Substitutions in a minibinder against a mycobacterial DUF222 protein

The target was a DUF222 domain-containing protein from Mycobacterium, possibly a single domain of it.

Target sequence: MFGYRLSRCSESVEWAIDTEEAVAAEVAAALRVSQALAGSRLRYARALRERLPKVGEVFAAGDIDYRSFQTIVYRTELITDPEVLAAVDAELAIKVRRWPSLTQGRLAAQIDKIVVRADADAVRRRKEYQADRQVWIGPRDEGGTSEIHGTLFTTDAHALDKRLDGLAATVCAHDPRTRQQRRADALGH

Starting minibinder sequence: MTPEERRRELIEQVLAKIRRAIASGDPDLEPVAAVLRRAREGRFVPDRLRFYAARTANRKLGFSPEEADALYYFMLGLESPEEVERYRDLLDR

Here is the predicted structure of the unmutated complex.
Amino acid sequence: MFGYRLSRCSESVEWAIDTEEAVAAEVAAALRVSQALAGSRLRYARALRERLPKVGEVFAAGDIDYRSFQTIVYRTELITDPEVLAAVDAELAIKVRRWPSLTQGRLAAQIDKIVVRADADAVRRRKEYQADRQVWIGPRDEGGTSEIHGTLFTTDAHALDKRLDGLAATVCAHDPRTRQQRRADALGH
Amino acid sequence: MTPEERRRELIEQVLAKIRRAIASGDPDLEPVAAVLRRAREGRFVPDRLRFYAARTANRKLGFSPEEADALYYFMLGLESPEEVERYRDLLDR
């Protein structure tokens, strides 16, 4: 985590091993990322225990990395039948050890082959989910925030992502917010 | 009536309509039935399956905007054990 700063007001942001102030900013950003990642890891921990226990054992043994595990979780999320899911879990747990060098795209394709044989409807549901756009904004949370959920066409999502990054980058080096907080603030403007 | 109390009444109405539609045997509603059954059992349901189920039910049944908001709130909140217990009586019907 110690190769860069988050602020875009300084040329040293990308790869500095830094003064105490810069190191403190990187630690704060890492803590913010860890907090968001902790929420994401809770969802993946439940997926491991309750939907994919055999794949979870492969991951816990260190035989696949976290990104590969996330891809497996994502590609199996719309399987509704618990017996189908158990069969897919078992087959993936055996086969995924044979695929340590696959790109994530090739891994996804292998996963989809297994899922489609077991539950063609789950693959169709995922494709339907991905092919359409929708936005929902939830009510105010107890903490004064609301969740946003949705899908956008890729060109719109990319344009939004670039705009948010551009706006988030227009701050000075001493801005205490994380990049993700600045992106959220930019979205509300 | 508080906004929370109104939301609960809307959730109750929406779930009643969903249950009747599931009882009619429409196979397109199977993901919706699966989400509700998993939640009733206290089991994890992934975010994208819950969102897909909400969208499917809304499109099949044509909920009003207010009903649809309550549906999405309910389905997306089923990740939390507290929300599942808060709506236990509605899930057990």

All structures and changes in binding described here are a computational model's predictions, not experimental observations.

The first variant, P31->V + R38->N + Y72->F, was predicted to bind better than the starting design. In the binder's second helix, V31 lay against target R125 as the proline had, while N38 replaced a marginal arginine contact with a hydrogen bond to the backbone of target T80. In the fourth helix, F72 kept its contact with target W136 but lost the tyrosine's hydrogen bond to Q134. Elsewhere, binder R43 reached target P82, and binder E30 and F44 lost hydrogen bonds to target T80 and E50, respectively. No single substitution could be credited, and all three were carried forward as the running best.

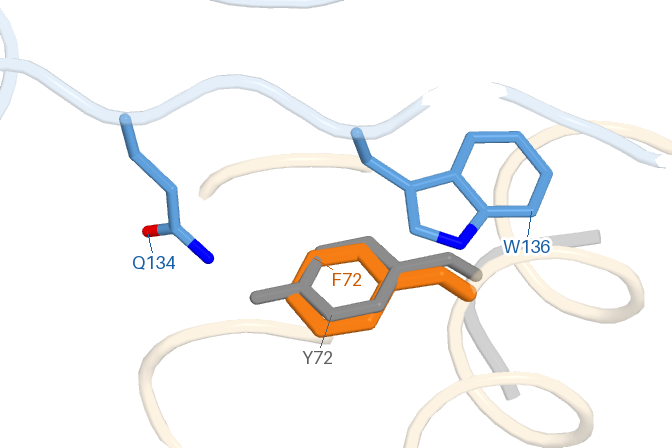
Y72->F beside target Q134 and W136, with the old side chain in gray, the new one in orange and target residues in blue. Only one of the repeated predictions is pictured each time, with dashes for its possible hydrogen bonds; the description keeps to bonds found in a majority of the models.

The reversion F72->Y was predicted to be advantageous. Either ring rested against target W136, and the earlier hydrogen bond to Q134 did not return, so the contacts did not explain the gain. The comparison did suggest that the previous improvement had come from V31, N38 or both. This variant, carrying those two substitutions and the original tyrosine, became the running best.

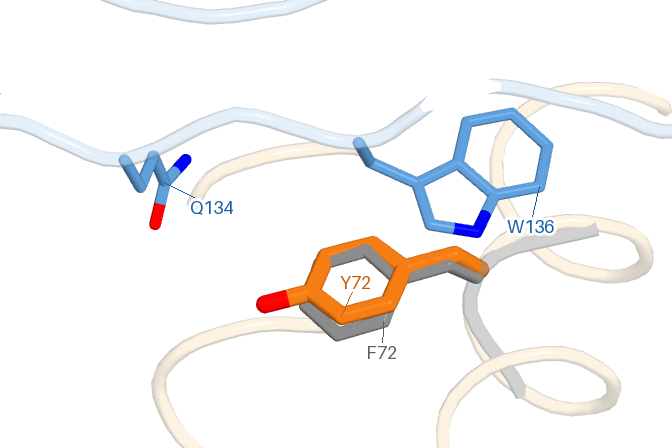
F72->Y with target Q134 and W136.

Y72->R was predicted to bind worse than the running best. The arginine only grazed target W136, and binder F51 lost contact with target Y129, Q134 and G150. Binder R55 gained a salt bridge to target D132, and binder L76 reached target P139, but these did not compensate. Since both tyrosine and phenylalanine had kept the W136 contact, an aromatic ring probably suited this position better than a flexible, charged chain. Y72 was retained.

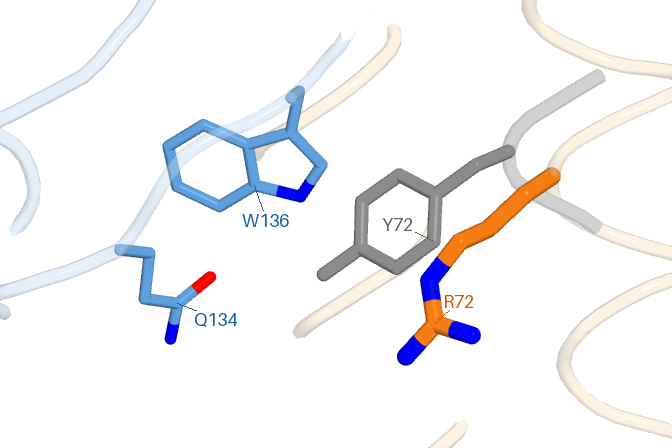
Y72->R with target Q134 and W136.

With L49->K, predicted binding was far worse. The leucine, in the binder's third helix, had nestled against target L78 and T80. The model could not place the variant reliably, so the lysine's contacts were unknown. A plausible reading is that a charged group was costly in a spot where a branched, nonpolar side chain had fitted. The leucine stayed.

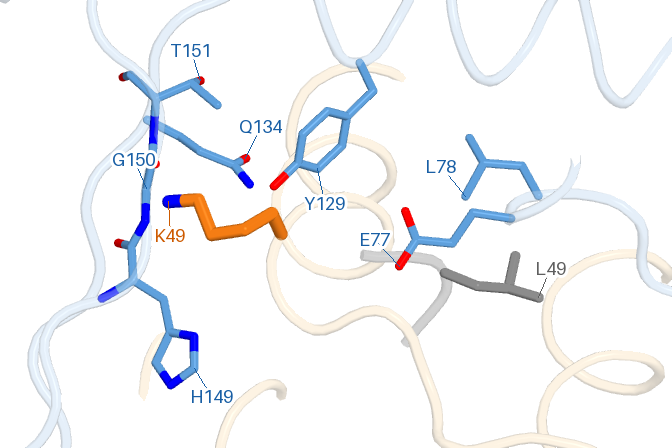
L49->K, overlaid on the earlier design's pose, with target E77, L78, Y129, Q134 and H149 among the residues drawn.

The combination Y52->F + Y73->R + L76->F was predicted to be severely damaging. In the third helix, Y52 had lain against target R125 and Y129 and hydrogen-bonded to E128. F52 touched R125 and E128 but had no hydroxyl for that bond and lost Y129. In the fourth helix, R73 gave up most of the tyrosine's contact with target W136 and P139, whereas F76 kept W136 and H149 and added G138 and P139. Binder F51 lost target H149 and G150, and binder R55 exchanged its hydrogen bond to the target E128 backbone for a salt bridge to D132. The damage could not be assigned to one substitution, and none was kept.

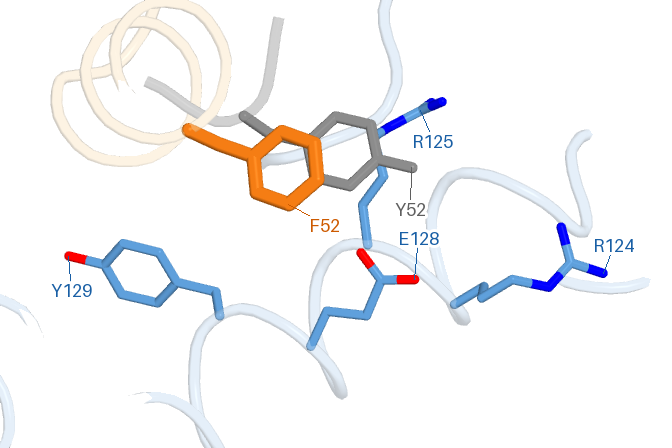
Y52->F with target R124, R125, E128 and Y129.

R48->E was predicted to bind far worse. This third-helix arginine had formed a salt bridge with target E77 while lying against Y74 and Y129, a setting well suited to a long side chain with a flat, positive tip. No dependable binding arrangement emerged for the variant. Glutamate would have removed the salt bridge and probably repelled E77, and it was not adopted.

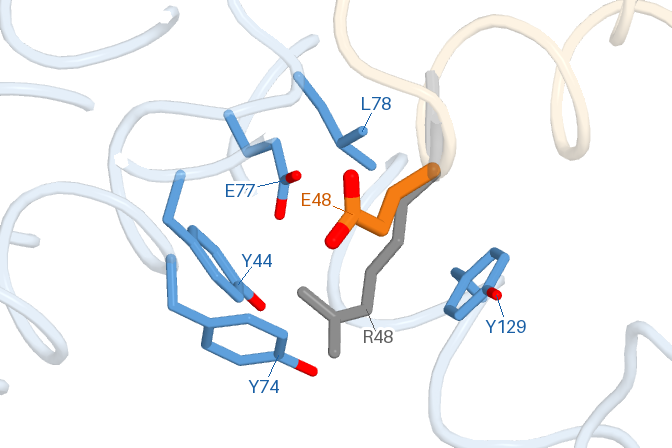
R48->E, overlaid on the earlier design's pose, with target Y44, Y74, E77, L78 and Y129.

For L49->R, the prediction was much worse binding, and the complex could not be modelled with confidence. As with lysine, a long positive side chain had replaced the leucine beside target L78 and T80. Together the two variants suggested a need for compact nonpolar packing, although they could not separate the effects of charge and shape. The running best was unchanged.

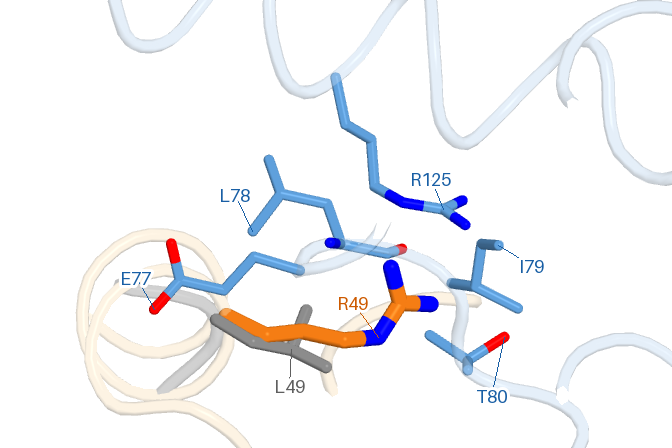
L49->R, overlaid on the earlier design's pose, with target E77, L78, I79, T80 and R125.

R48->Q + F51->D + Y52->Q was predicted to be highly damaging, and the binder's placement was uncertain. Glutamine at 48 could not form the salt bridge to target E77, and the other substitutions removed neighboring rings from the third helix. F51 had sat among target Y129, Q134, W136, H149 and G150, a partly aromatic surface unlikely to welcome a small, charged aspartate. Any of these losses could have mattered, and the set was discarded.

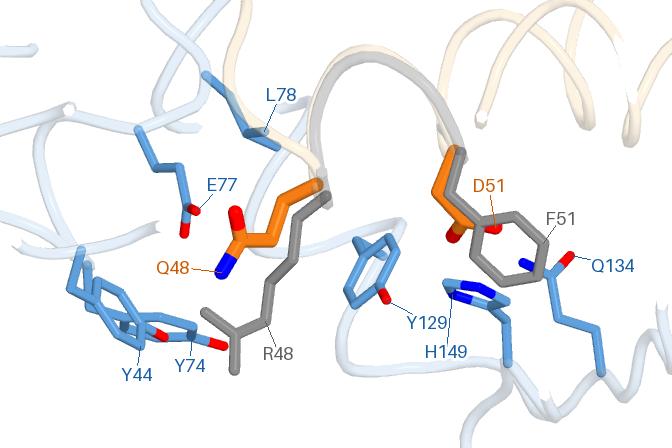
R48->Q and F51->D, overlaid on the earlier design's pose, with target Y44, Y74, E77, L78, Y129, Q134 and H149.

Predicted binding fell sharply with R48->A, which also yielded no trustworthy arrangement. Alanine introduced no opposing charge, so repulsion was not needed to produce a large loss at this position. Removing the arginine's salt bridge to target E77 and its packing against Y74 and Y129 appeared to be enough. R48 remained.

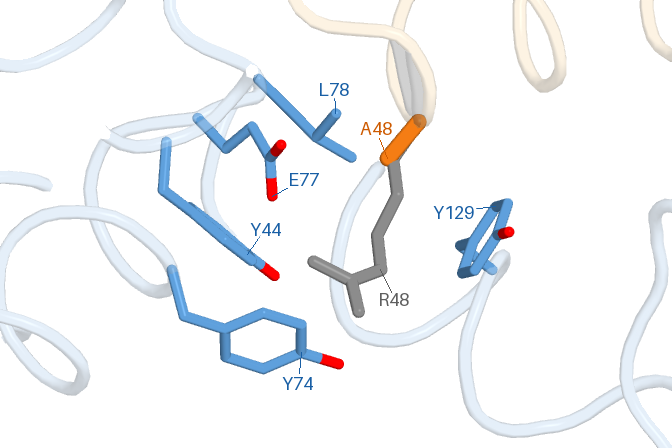
R48->A, overlaid on the earlier design's pose, with target Y44, Y74, E77, L78 and Y129.

The variant F44->V + D47->Q + R48->V was predicted to bind far worse, and its position on the target was unresolved. In the running best, F44 reached from a binder loop to target R46, E50 and R51, and D47, in the third helix, formed a salt bridge with target R43. The substitutions removed that ring and both charges. Because replacing R48 alone had already caused large losses, the result said little about positions 44 and 47. Nothing was carried forward.

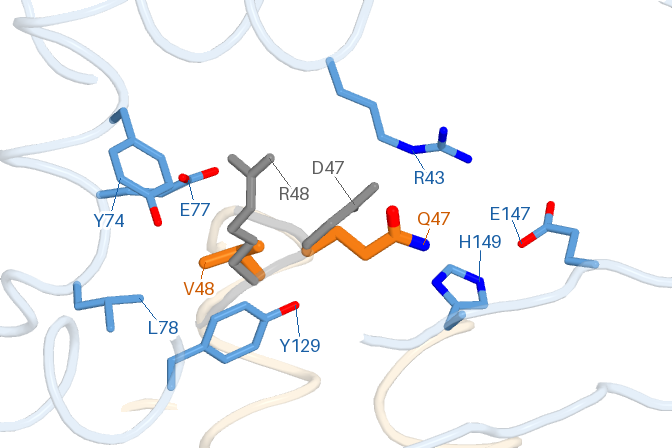
R48->V and D47->Q, overlaid on the earlier design's pose, with target R43, Y74, E77, L78, Y129, E147 and H149.

Y52->D was predicted to be strongly damaging. The aspartate formed a salt bridge with target R125 and touched L78, but the tyrosine's contact with Y129 and hydrogen bond to E128 disappeared. The binder shifted, with its F51 losing target G150 and its R55 losing target Q134 and the E128 backbone. A new charge pair apparently could not replace a large ring that helped seat the helix, and Y52 was kept.

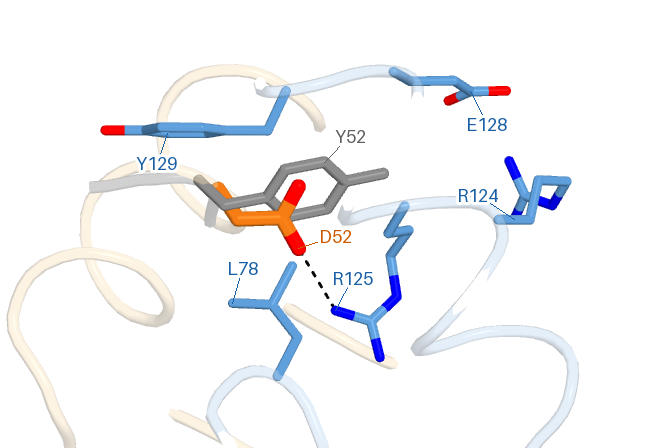
Y52->D with target L78, R124, R125, E128 and Y129.

F44->P + D47->F + R93->A was predicted to bind worse. Proline kept only E50 from the stretch of target helix that F44 had covered. F47 touched target H149 but gave up the salt bridge to target R43. Position 93, at the binder's C-terminus, had no consistent target contact before or after. Binder F51 also lost target G150, and the hydrogen bonds from binder R55 and D69 to target E128 and W136, respectively, disappeared. Positions 44 and 47 were the likelier causes, though neither was isolated, and the variant was dropped.

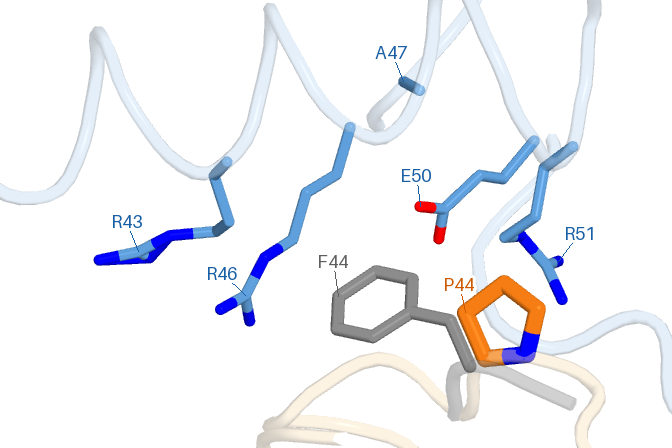
F44->P with target R43, R46, A47, E50 and R51.

The model predicted far worse binding for Y52->I. Isoleucine touched target L78 and Y129 but lost R125 and could not hydrogen-bond to E128. Binder F51 again lost target H149 and G150, and binder R55 swapped the target E128 backbone for D132. Nonpolar bulk alone thus seemed insufficient. Every replacement at 52 had lacked the tyrosine's combination of ring and hydroxyl, and the tyrosine stayed.

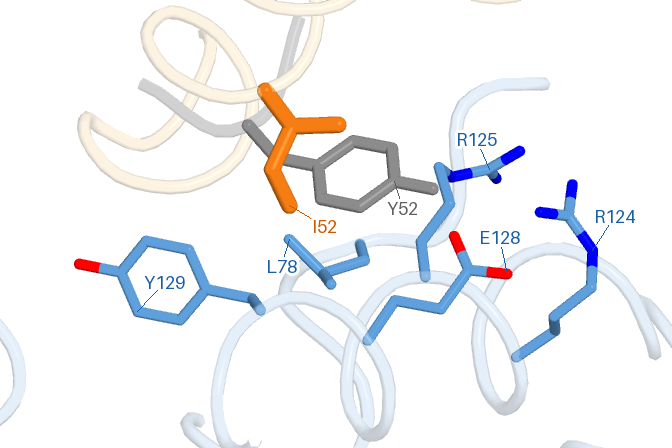
Y52->I with target L78, R124, R125, E128 and Y129.

F51->Y was predicted to bind much worse. The added hydroxyl came with a hydrogen bond to target Q134, and the ring still met Y129, but it lost W136, H149 and G150. Binder R55 moved from target E128 and Q134 to D132, and binder D69 lost its hydrogen bond to target W136. The site probably could not accommodate a polar tip without displacing the ring, so F51 was retained.

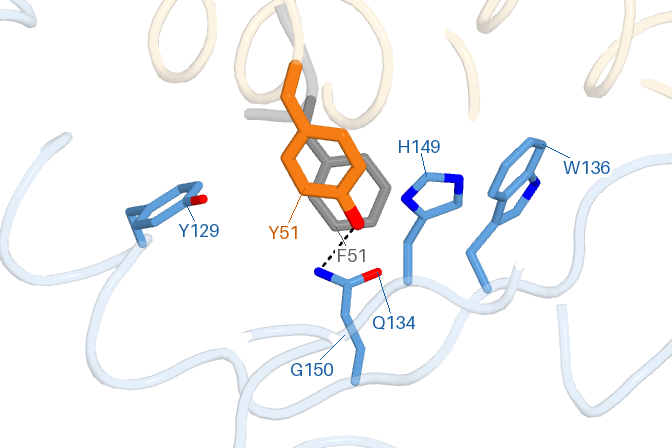
F51->Y with target Y129, Q134, W136, H149 and G150.

R59->Y was predicted to be damaging. The arginine, farther along the third helix, had formed a salt bridge with target D132, a loop residue that the tyrosine scarcely reached. Loss of the charge pair was the likely cause, although the penalty was smaller than at position 48. The running best kept R59.

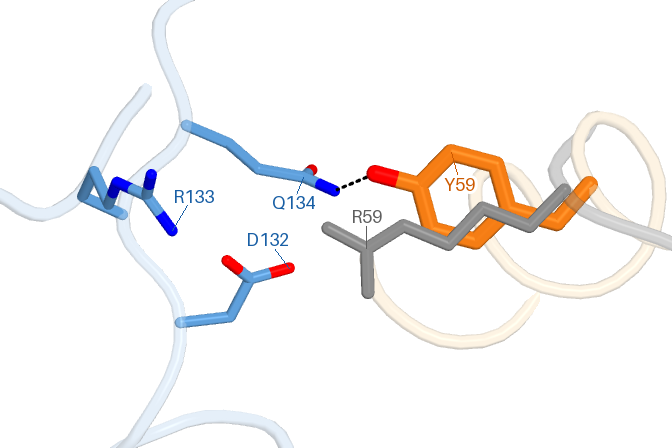
R59->Y with target D132, R133 and Q134.

With D47->F + Y73->F + L76->T, the binder was predicted to bind far worse and could not be positioned with confidence. The substitutions removed the charge paired with target R43, the hydroxyl of a ring lying against target W136 and P139, and part of the nonpolar bulk facing target W136 and H149. Their individual effects could not be separated, and none was kept.

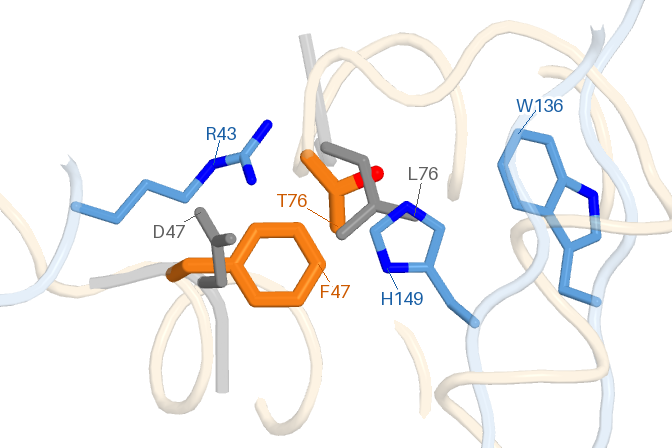
D47->F and L76->T, overlaid on the earlier design's pose, with target R43, W136 and H149.

The best design overall was the second variant, which differed from the start by P31->V + R38->N. It was predicted to bind far better than the starting design, with a confidently modelled interface.

Final sequence: MTPEERRRELIEQVLAKIRRAIASGDPDLEVVAAVLRNAREGRFVPDRLRFYAARTANRKLGFSPEEADALYYFMLGLESPEEVERYRDLLDR

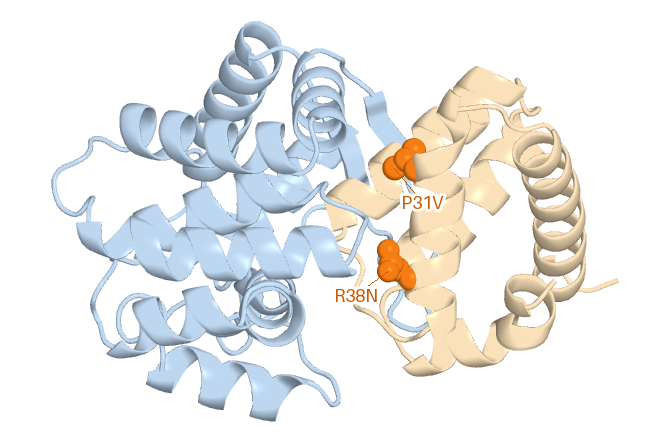
The whole final complex, with the target in pale blue, the binder in pale orange and the side chains that differ from the start as orange spheres.

The predictions favored an interface built around the binder's third helix. They called for arginine at 48 against target E77, Y74 and Y129, leucine at 49 against target L78 and T80, phenylalanine at 51 among target Y129, W136 and H149, and tyrosine at 52 between target R125, E128 and Y129. Smaller predicted effects favored arginine at 59 opposite target D132 and an aromatic ring, preferably tyrosine, at 72 against target W136. V31 and N38 were favored as a pair, while support for keeping binder F44, D47, Y73 and L76 came only from combined substitutions.

The predictions argued against removing the arginine at 48, placing a long positive side chain at 49, adding a hydroxyl at 51 or giving up the ring at 52. New hydrogen bonds and salt bridges did not compensate when the existing packing was disturbed, and every variant in which binder F51 was seen to lose part of its site was predicted to bind worse.